# Side-chain substitutions in a minibinder against ribosomal RNA large subunit methyltransferase H

The target is ribosomal RNA large subunit methyltransferase H from unclassified Candidatus Peregrinibacteria.

Target sequence: MFKITLIVVGKIKKDYENLEKEFTKRIKSFADLQTIEIPEGKTNDKERNKVIEGERILTSLPNGDNAPIFITLDEHGQELNSIAFANLLNNEKNFGKGKILFVIGGPYGLSSSILNQAKMKLSLSKMTFTHQMARLFFLEQLYRAFTIIEKKTYHY

Starting binder sequence: MEEELPKGERIPLENLTEQQLQELIFVYKKYREEASPLLRQMVRAYVKDQSIDFTFKSMEEFLKKQ

A model of the two together, with the target as the first chain:
Amino acid sequence: MFKITLIVVGKIKKDYENLEKEFTKRIKSFADLQTIEIPEGKTNDKERNKVIEGERILTSLPNGDNAPIFITLDEHGQELNSIAFANLLNNEKNFGKGKILFVIGGPYGLSSSILNQAKMKLSLSKMTFTHQMARLFFLEQLYRAFTIIEKKTYHY
Amino acid sequence: MEEELPKGERIPLENLTEQQLQELIFVYKKYREEASPLLRQMVRAYVKDQSIDFTFKSMEEFLKKQ
């Protein structure tokens, strides 16, 4: 089964929990989705927090030749529409390792060490989002991509 | 820790920050284009999180003035 690992920084806010659970449930009908929550850095220095968070992410990354393709979400990354995103997933599913890893940073973004290790930086919108909204929008787009891949009606 | 505004202290659409307005307009327009109940729920969740004084009717009226 196609395996997706999603590394996120911080806990989802209460106001968004039910929506995240719904998208997660729908995605799990198509793929083996695992979510790893990394604690936010808790210092007064946002750059130090990004470094701390990056080190925690690196510790969670799989190693070796069988490691998944590593993609960061970044507003300045390569912009993909829903069809192009579905094609990316489908190509990895059918012609790649059958596993992919996404990383979504915290409030201040990702450290340069994490960004430099990614195979690709992905943007699903030109808009700058808060990290909470970026996380929800990614899950919505991930579900949409699977409905495209599997030729199923998006359930509104 | 973040403080939440009391329910009676909601921010009018006219007083949103540029960031709040851009995020709200984006999610709202995407909901409009796709008529998705899930995207409608995203709009409601954002409005609640940001303590915005919002109805779908008032948002439609606000957008017509843009």
């Amino acid at each position: 089964m196609f395996k997706i690992t999603l590394i996120v920084v911080g806990k989802i806010k209460k106001d968004y929990e039910n929506l995240e659970k719904e998208f997660t449930k729908r995605i799990k009908s198509f793929a083996d989705l695992q979510t790893i929550e990394i604690p936010e850095g808790k210092t007064n220095d946002k750059e130090r927090n990004k470094v701390i968070e990056g080190e925690r992410i690196l510790t969670s990354l799989p190693n070796g030749d069988n490691a998944p393709i590593f993609i960061t979400l970044d507003e300045h990354g390569q912009e993909l529409n829903s069809i192009a995103f579905a094609n990316l997933l489908n190509n990895e599913k059918n012609f790649g390792k059958g596993k992919i890893l996404f990383v979504i940073g915290g409030p201040y973004g990702l450290s340069s060490s994490i960004l430099n290790q990614a195979k690709m930086k992905l943007s699903l919108s030109k808009m700058t989002f808060t990290h909470q909204m970026a996380r929800l929008f990614f899950l919505e787009q991930l579900y949409r991509a699977f409905t495209i891949i599997e030729k199923k009606t998006y359930h509104y | 820790m973040e403080e939440e505004l009391p329910k009676g202290e909601r921010i009018p659409l006219e007083n949103l920050t540029e960031q709040q307005l851009q995020e709200l307009i984006f999610v709202y327009k995407k909901y409009r284009e796709e008529a998705s109940p899930l995207l409608r729920q995203m709009v409601r969740a954002y409005v609640k999180d940001q303590s915005i004084d919002f109805t779908f009717k008032s948002m439609e009226e606000f957008l017509k003035k843009q």

Every structure and every effect on binding described here is a prediction, plausible perhaps, but never measured.

## Tyrosine at 38, valine at 42, glutamate at 46

What happens with tyrosine in place of Leu38, valine in place of Met42 and glutamate in place of Tyr46? From the binder's second helix, Leu38 touches the target's Phe23 and Arg26, Met42 its Leu19, Phe23, Leu136 and Phe137, and Tyr46 its Met133.

The mutant is predicted to be severely damaging and has no reliable placement. Shortening one side chain and charging another may spoil the hydrophobic packing, though no single substitution can be blamed.

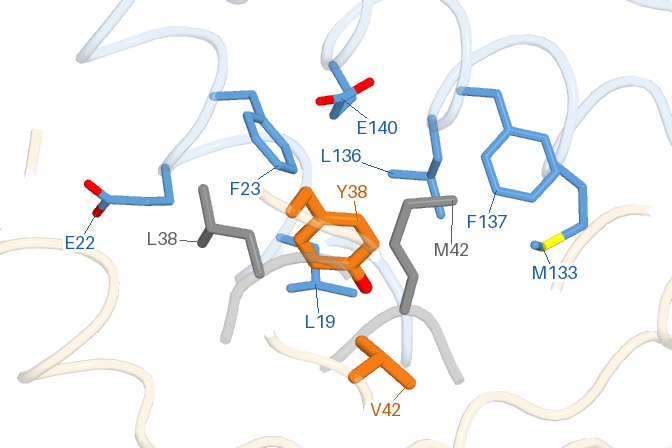
Tyr38 and Val42 near the target's Leu19, Phe23 and Phe137, with old side chains gray, new ones orange and target residues blue. Dashes in these pictures mark polar contacts in a single prediction; the text counts only contacts that most of the models share.

## Aspartate at 2, valine at 35, leucine at 41

How about aspartate in place of Glu2, valine in place of Ala35 and leucine in place of Gln41? The first two sit in loops without lasting target contact, while Gln41, in the second helix, touches the target's Leu19.

The modelled interaction gets much weaker. No dependable bound structure emerges, and the old contacts do not explain why.

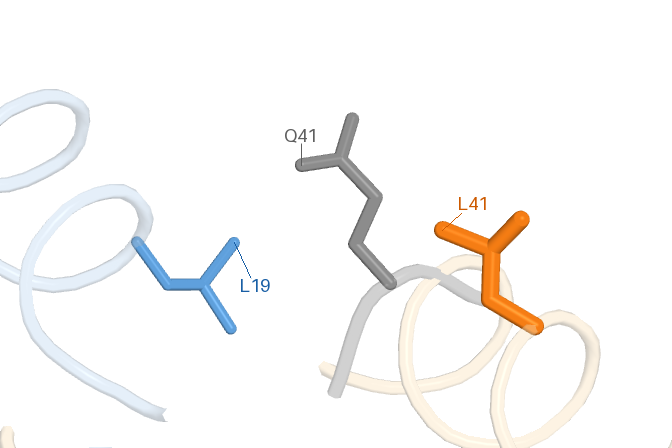
Leu41, overlaid on the earlier design's pose, beside the target's Leu19.

## Phenylalanine at 28

Does phenylalanine in place of Tyr28 matter, when this first-helix residue has no steady contact with the target?

It is predicted to be advantageous, and the mutant becomes the current lead. Phe28 makes no steady contact either, but the binder's Gln19 now touches the target's Thr130, and its Glu23 gains a hydrogen bond to that threonine and packing on Met133. Two packing contacts elsewhere fade. Removing the hydroxyl may subtly reseat the helix.

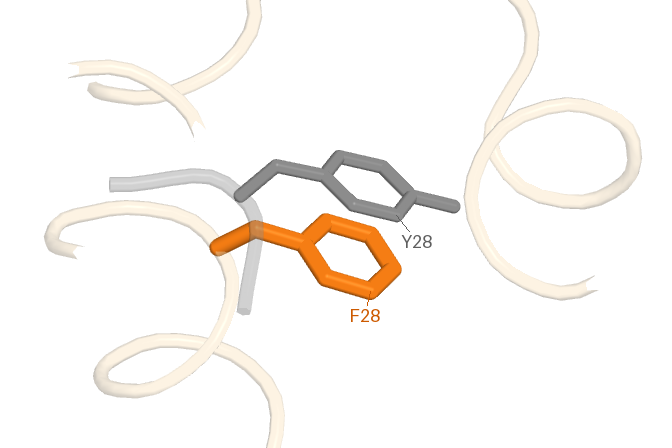
Phenylalanine in place of Tyr28, with no target residue near enough to draw.

## Lysine at 58

What of lysine in place of Ser58, a third-helix residue with no regular target contact?

The modelled interaction weakens sharply, and the binder's position becomes uncertain. The contacts offer no explanation.

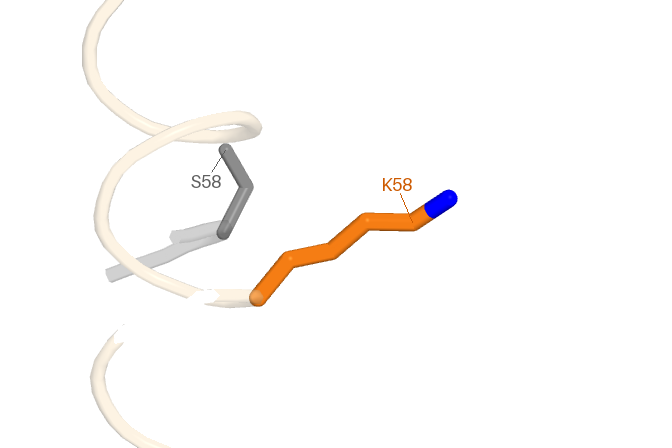
Lys58, overlaid on the earlier design's pose, with no target residue near enough to draw.

## Lysine at 32, glutamate at 37, glutamine at 44

What follows from lysine in place of Arg32, glutamate in place of Pro37 and glutamine in place of Arg44? Only Pro37, which opens the second helix, has a steady contact, with the target's Tyr156.

The combination is predicted to be very damaging and yields no trustworthy complex. Proline's rigid ring may help shape the turn between helices, but its role is not isolated.

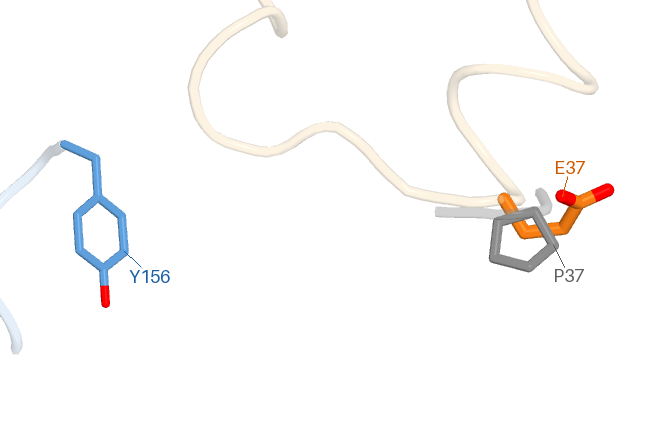
Glutamate in place of Pro37, near the target's Tyr156.

## Leucine at 45

What does leucine in place of Ala45 do, where the second helix rests on the target's Tyr16?

It makes the modelled interaction far weaker. Leu45 touches the target's Asp15, Tyr16 and Leu19, yet the contacts that arrived with Phe28 disappear. The extra bulk probably shifts the binder, so a local gain costs contacts elsewhere.

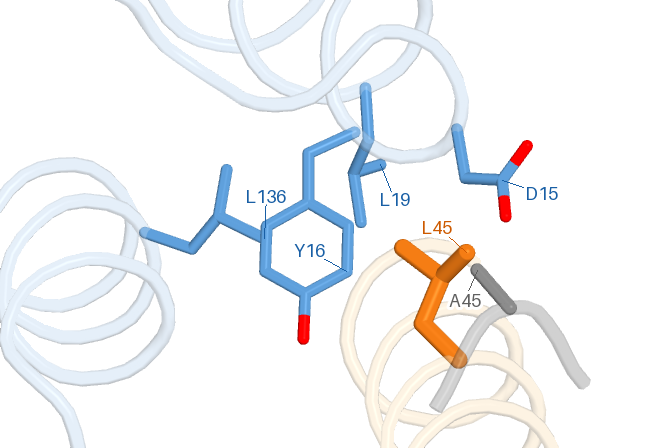
Leucine in place of Ala45, near the target's Asp15, Tyr16 and Leu19.

## Tyrosine at 33, leucine at 42 and 46

What about tyrosine in place of Glu33, with leucine in place of both Met42 and Tyr46? In the current lead, first-helix Glu33 forms a salt bridge with the target's Arg144, Met42 lies in its hydrophobic patch, and Tyr46 touches its Met133.

The set is predicted to be highly damaging, leaving no credible binding position. Branched leucine may fit less well than flexible methionine, though either other change could be responsible.

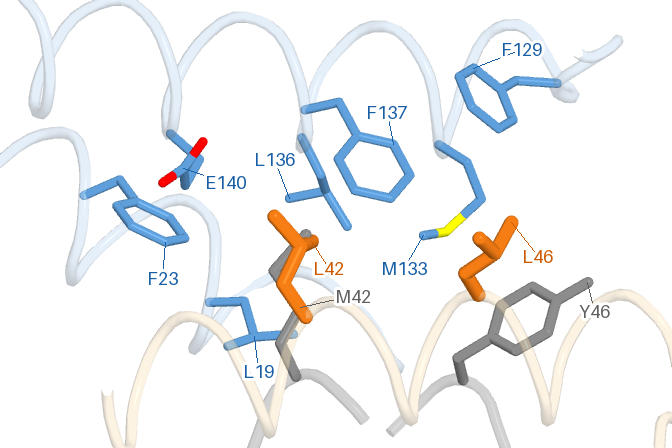
Leu42 and Leu46 near the target's Phe23, Met133 and Phe137.

## Methionine at 19

How does methionine in place of Gln19 fare, where the first helix meets the target's Thr130?

It is predicted to be tolerated, with no clear gain, so the current lead stays. Met19 lies along the target's Thr128, Phe129 and Thr130. Similar length and flexibility may make the two side chains interchangeable.

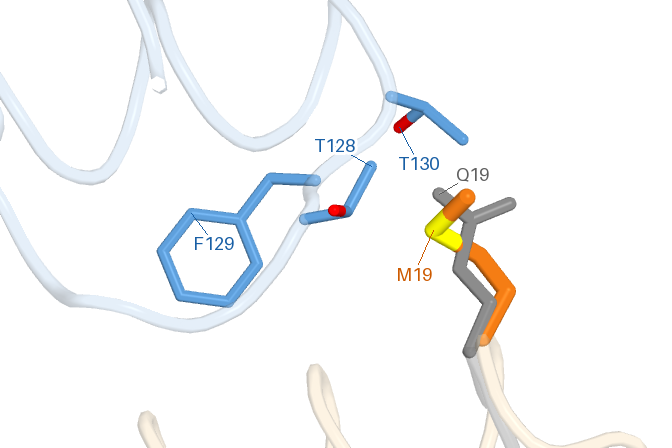
Methionine in place of Gln19, beside the target's Thr128, Phe129 and Thr130.

## Histidine at 23

What comes of histidine in place of Glu23? This first-helix glutamate packs against the target's Phe129 and Met133 and hydrogen-bonds to both the backbone and side chain of Thr130.

The modelled interaction becomes much weaker. His23 keeps the Phe129 contact but bonds to the backbone of the target's Thr128 instead. A ring probably cannot reproduce the carboxylate's paired bonds to Thr130.

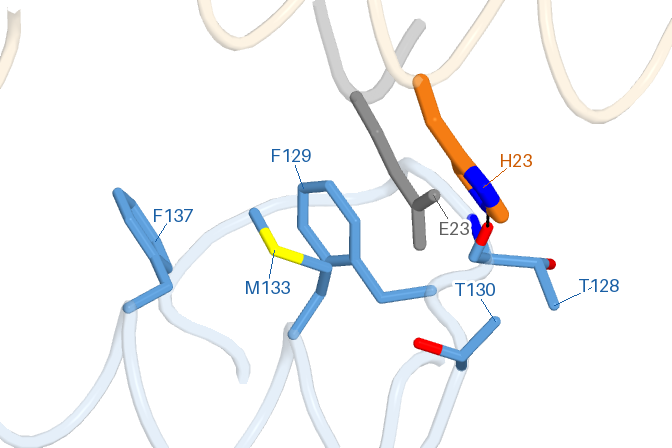
Histidine in place of Glu23, near the target's Thr128, Phe129 and Thr130.

## Aspartate at 34, valine at 39, arginine at 41

What results from aspartate in place of Glu34, valine in place of Leu39 and arginine in place of Gln41? Glu34, ending the first helix, pairs with the target's Arg144 and touches Tyr154. Leu39 contacts the target's Glu140 and Tyr154, and Gln41 grazes its Leu19.

The mutant is predicted to be strongly damaging. Val39 keeps both partners and Arg41 leans on the target's Leu19, but Asp34 hardly reaches Arg144. The shorter acid's lost salt bridge is one plausible cause.

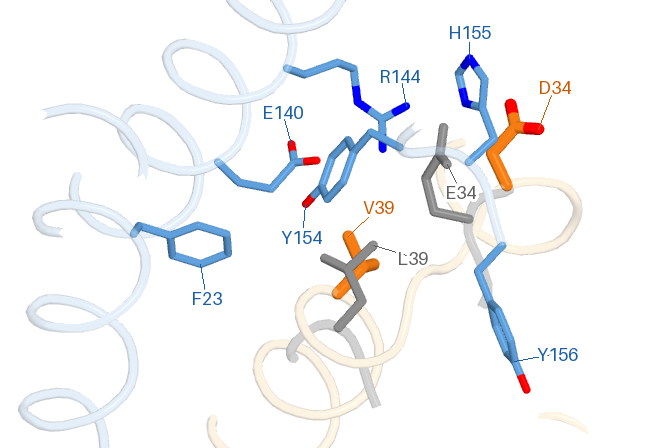
Asp34 and Val39 near the target's Glu140, Arg144 and Tyr154.

## Glutamine at 39, aspartate at 48, tyrosine at 49

What if the second helix takes glutamine in place of Leu39, aspartate in place of Lys48 and tyrosine in place of Asp49? Leu39 touches the target's Glu140 and Tyr154, and Lys48 brushes its Asp15. Asp49, also near that acid, pairs with the target's Lys13 and hydrogen-bonds to Tyr16.

The modelled interaction gets far weaker, with no convincing placement. Losing a salt bridge and adding an acid near the target's Asp15 may both contribute.

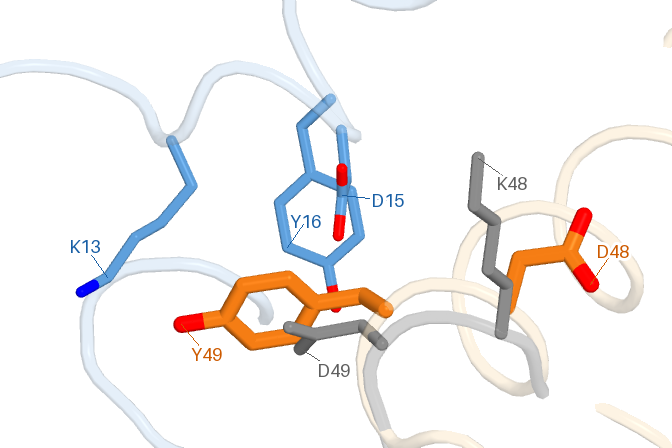
Asp48 and Tyr49 near the target's Lys13, Asp15 and Tyr16.

## Asparagine at 22, arginine at 30, lysine at 32

What if the first helix takes asparagine in place of Gln22, arginine in place of Lys30 and lysine in place of Arg32? Gln22 touches the target's Met127, Lys30 sits near its like-charged Arg144, and Arg32 has no steady partner.

This mutant is predicted to be highly advantageous and becomes the current lead. Asn22 keeps its contact and Lys32 has none. Arg30, though still near Arg144, forms a salt bridge with the target's Glu140, while the binder's Phe26 gains the target's Gln141. Arginine's reach is an appealing explanation, but the three substitutions share the credit.

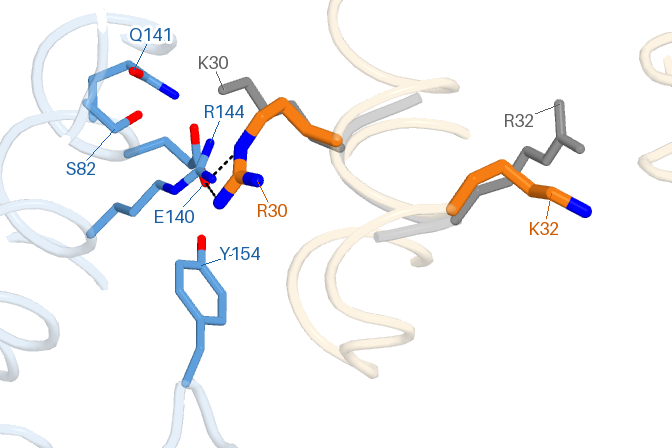
Arg30 and Lys32, shown with the target's Glu140, Gln141 and Arg144.

## Tyrosine at 30 and 34, asparagine at 45

How about tyrosine in place of both Arg30 and Glu34, with asparagine in place of Ala45? The charged residues pair with the target's Glu140 and Arg144 respectively, and Ala45 rests on its Tyr16.

The modelled interaction weakens greatly. Tyr30 hydrogen-bonds to the target's Glu140, Gln141 and Arg144, Tyr34 packs against Arg144, and Asn45 bonds to the backbone of Asp15. These contacts may not repay the lost salt bridges or the added bulk at position 45.

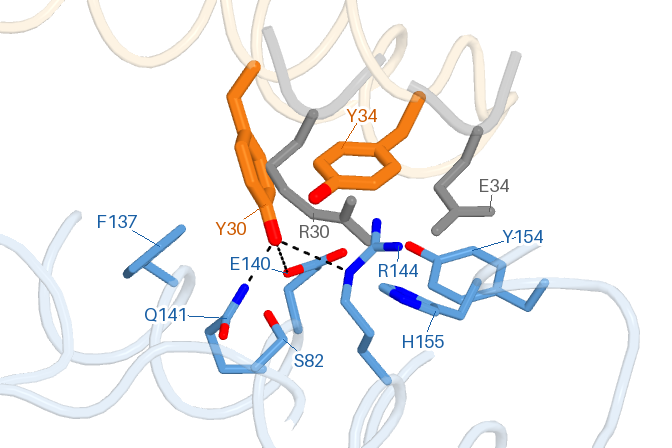
Tyr30 and Tyr34 near the target's Glu140, Gln141 and Arg144.

## Leucine at 23

What happens with leucine in place of Glu23, which now touches the target's Phe129, Met133 and Phe137 while bonding to Thr130?

It is predicted to be very damaging. Leu23 still meets Phe129 and Met133 but cannot hydrogen-bond through its side chain. As with histidine, losing the Thr130 bonds is the likely cause, despite the hydrophobic surroundings.

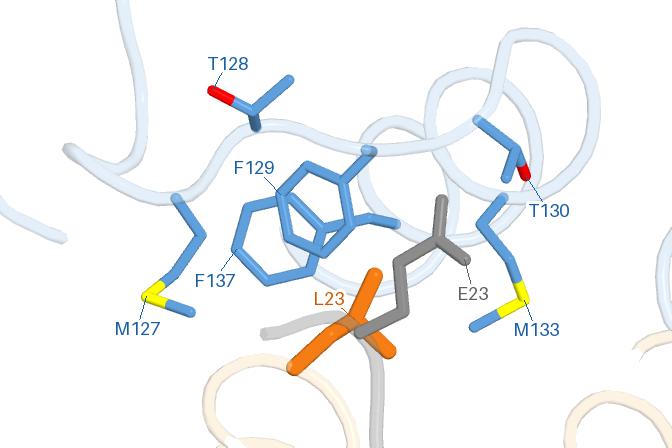
Leucine in place of Glu23, near the target's Phe129, Thr130 and Met133.

## Glutamate at 22, leucine at 23 and 33

What about glutamate in place of Asn22, with leucine in place of both Glu23 and Glu33? Asn22 touches the target's Met127, Glu23 bonds to its Thr130, and Glu33 now has no steady partner.

Again the modelled interaction is far weaker. Glu22 keeps the Met127 contact, Leu33 finds none, and the Thr130 bonds vanish. Leu23 alone does comparable harm, so this says little about the other two.

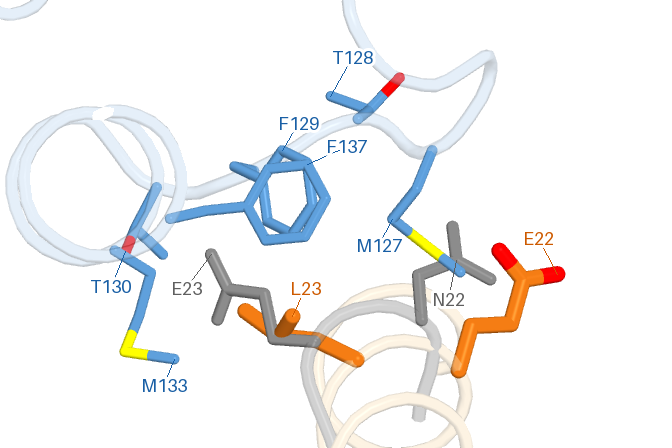
Glu22 and Leu23 near the target's Met127, Phe129 and Thr130.

## Lysine at 38

How does lysine in place of Leu38 fare, against the target's Leu19, Glu22, Phe23 and Arg26?

It is predicted to be damaging, though less drastically. Lys38 retains only the target's Glu22 and Phe23, without forming a salt bridge. Leucine's branched, uncharged shape probably covers this partly hydrophobic surface better.

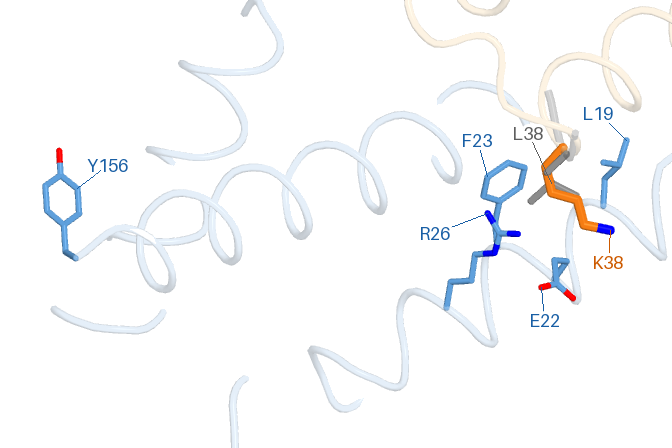
Lysine in place of Leu38, near the target's Leu19, Glu22, Phe23 and Arg26.

## Leucine at 22, asparagine at 34, glycine at 45

What follows from leucine in place of Asn22, asparagine in place of Glu34 and glycine in place of Ala45? The old residues touch the target's Met127, its Arg144 and Tyr154, and its Tyr16, respectively.

The modelled interaction gets much weaker. Leu22 keeps its partner, Asn34 trades the salt bridge for a hydrogen bond to the backbone of the target's Tyr154, and Gly45 scarcely reaches Tyr16. The lost charge and glycine's tendency to loosen helices may both matter.

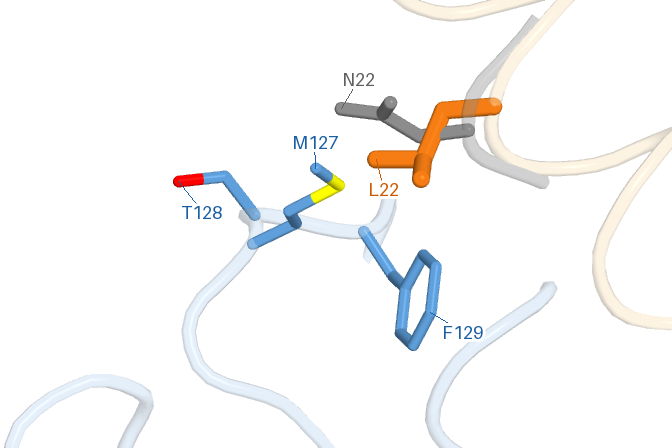
Leucine in place of Asn22, near the target's Met127, Thr128 and Phe129.

## The resulting binder

The best design carries Asn22, Phe28, Arg30 and Lys32, and is predicted to bind far better than the start, with a confidently modelled interface.

Final binder sequence: MEEELPKGERIPLENLTEQQLNELIFVFKRYKEEASPLLRQMVRAYVKDQSIDFTFKSMEEFLKKQ

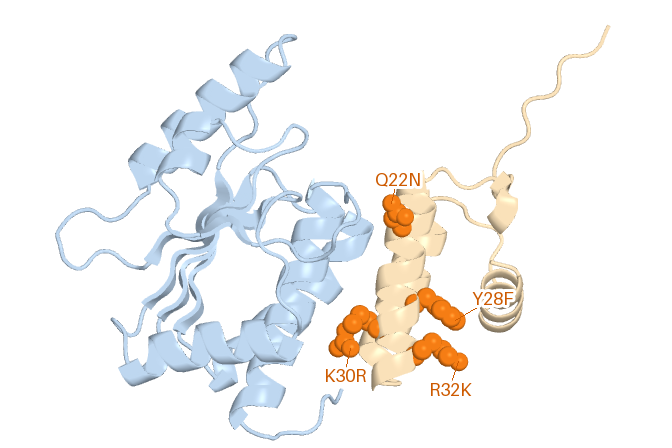
The final complex, with the target pale blue, the binder pale orange and side chains that differ from the start as orange spheres.

## What the target wants

On the binder's first helix, the predictions favor glutamate at 23, bonding to the target's Thr130; histidine and leucine each fare badly there. They also favor arginine at 30 and glutamate at 34, paired with the target's Glu140 and Arg144, although both were changed only alongside other residues. The binder's Phe26 and Val27 pack on the target's Phe137 but were never varied. Phenylalanine beats tyrosine at 28, and position 19 accepts glutamine or methionine.

On the second helix, they favor leucine over lysine at 38 and small alanine over leucine at 45. Evidence from combined substitutions also supports keeping Leu39, Met42 and Tyr46 for packing, and Asp49 for the target's Lys13 and Tyr16.

The predictions argue against trading salt bridges or the Thr130 bonds for extra packing, and against assuming that a position without target contacts, such as the binder's Ser58, is free to change.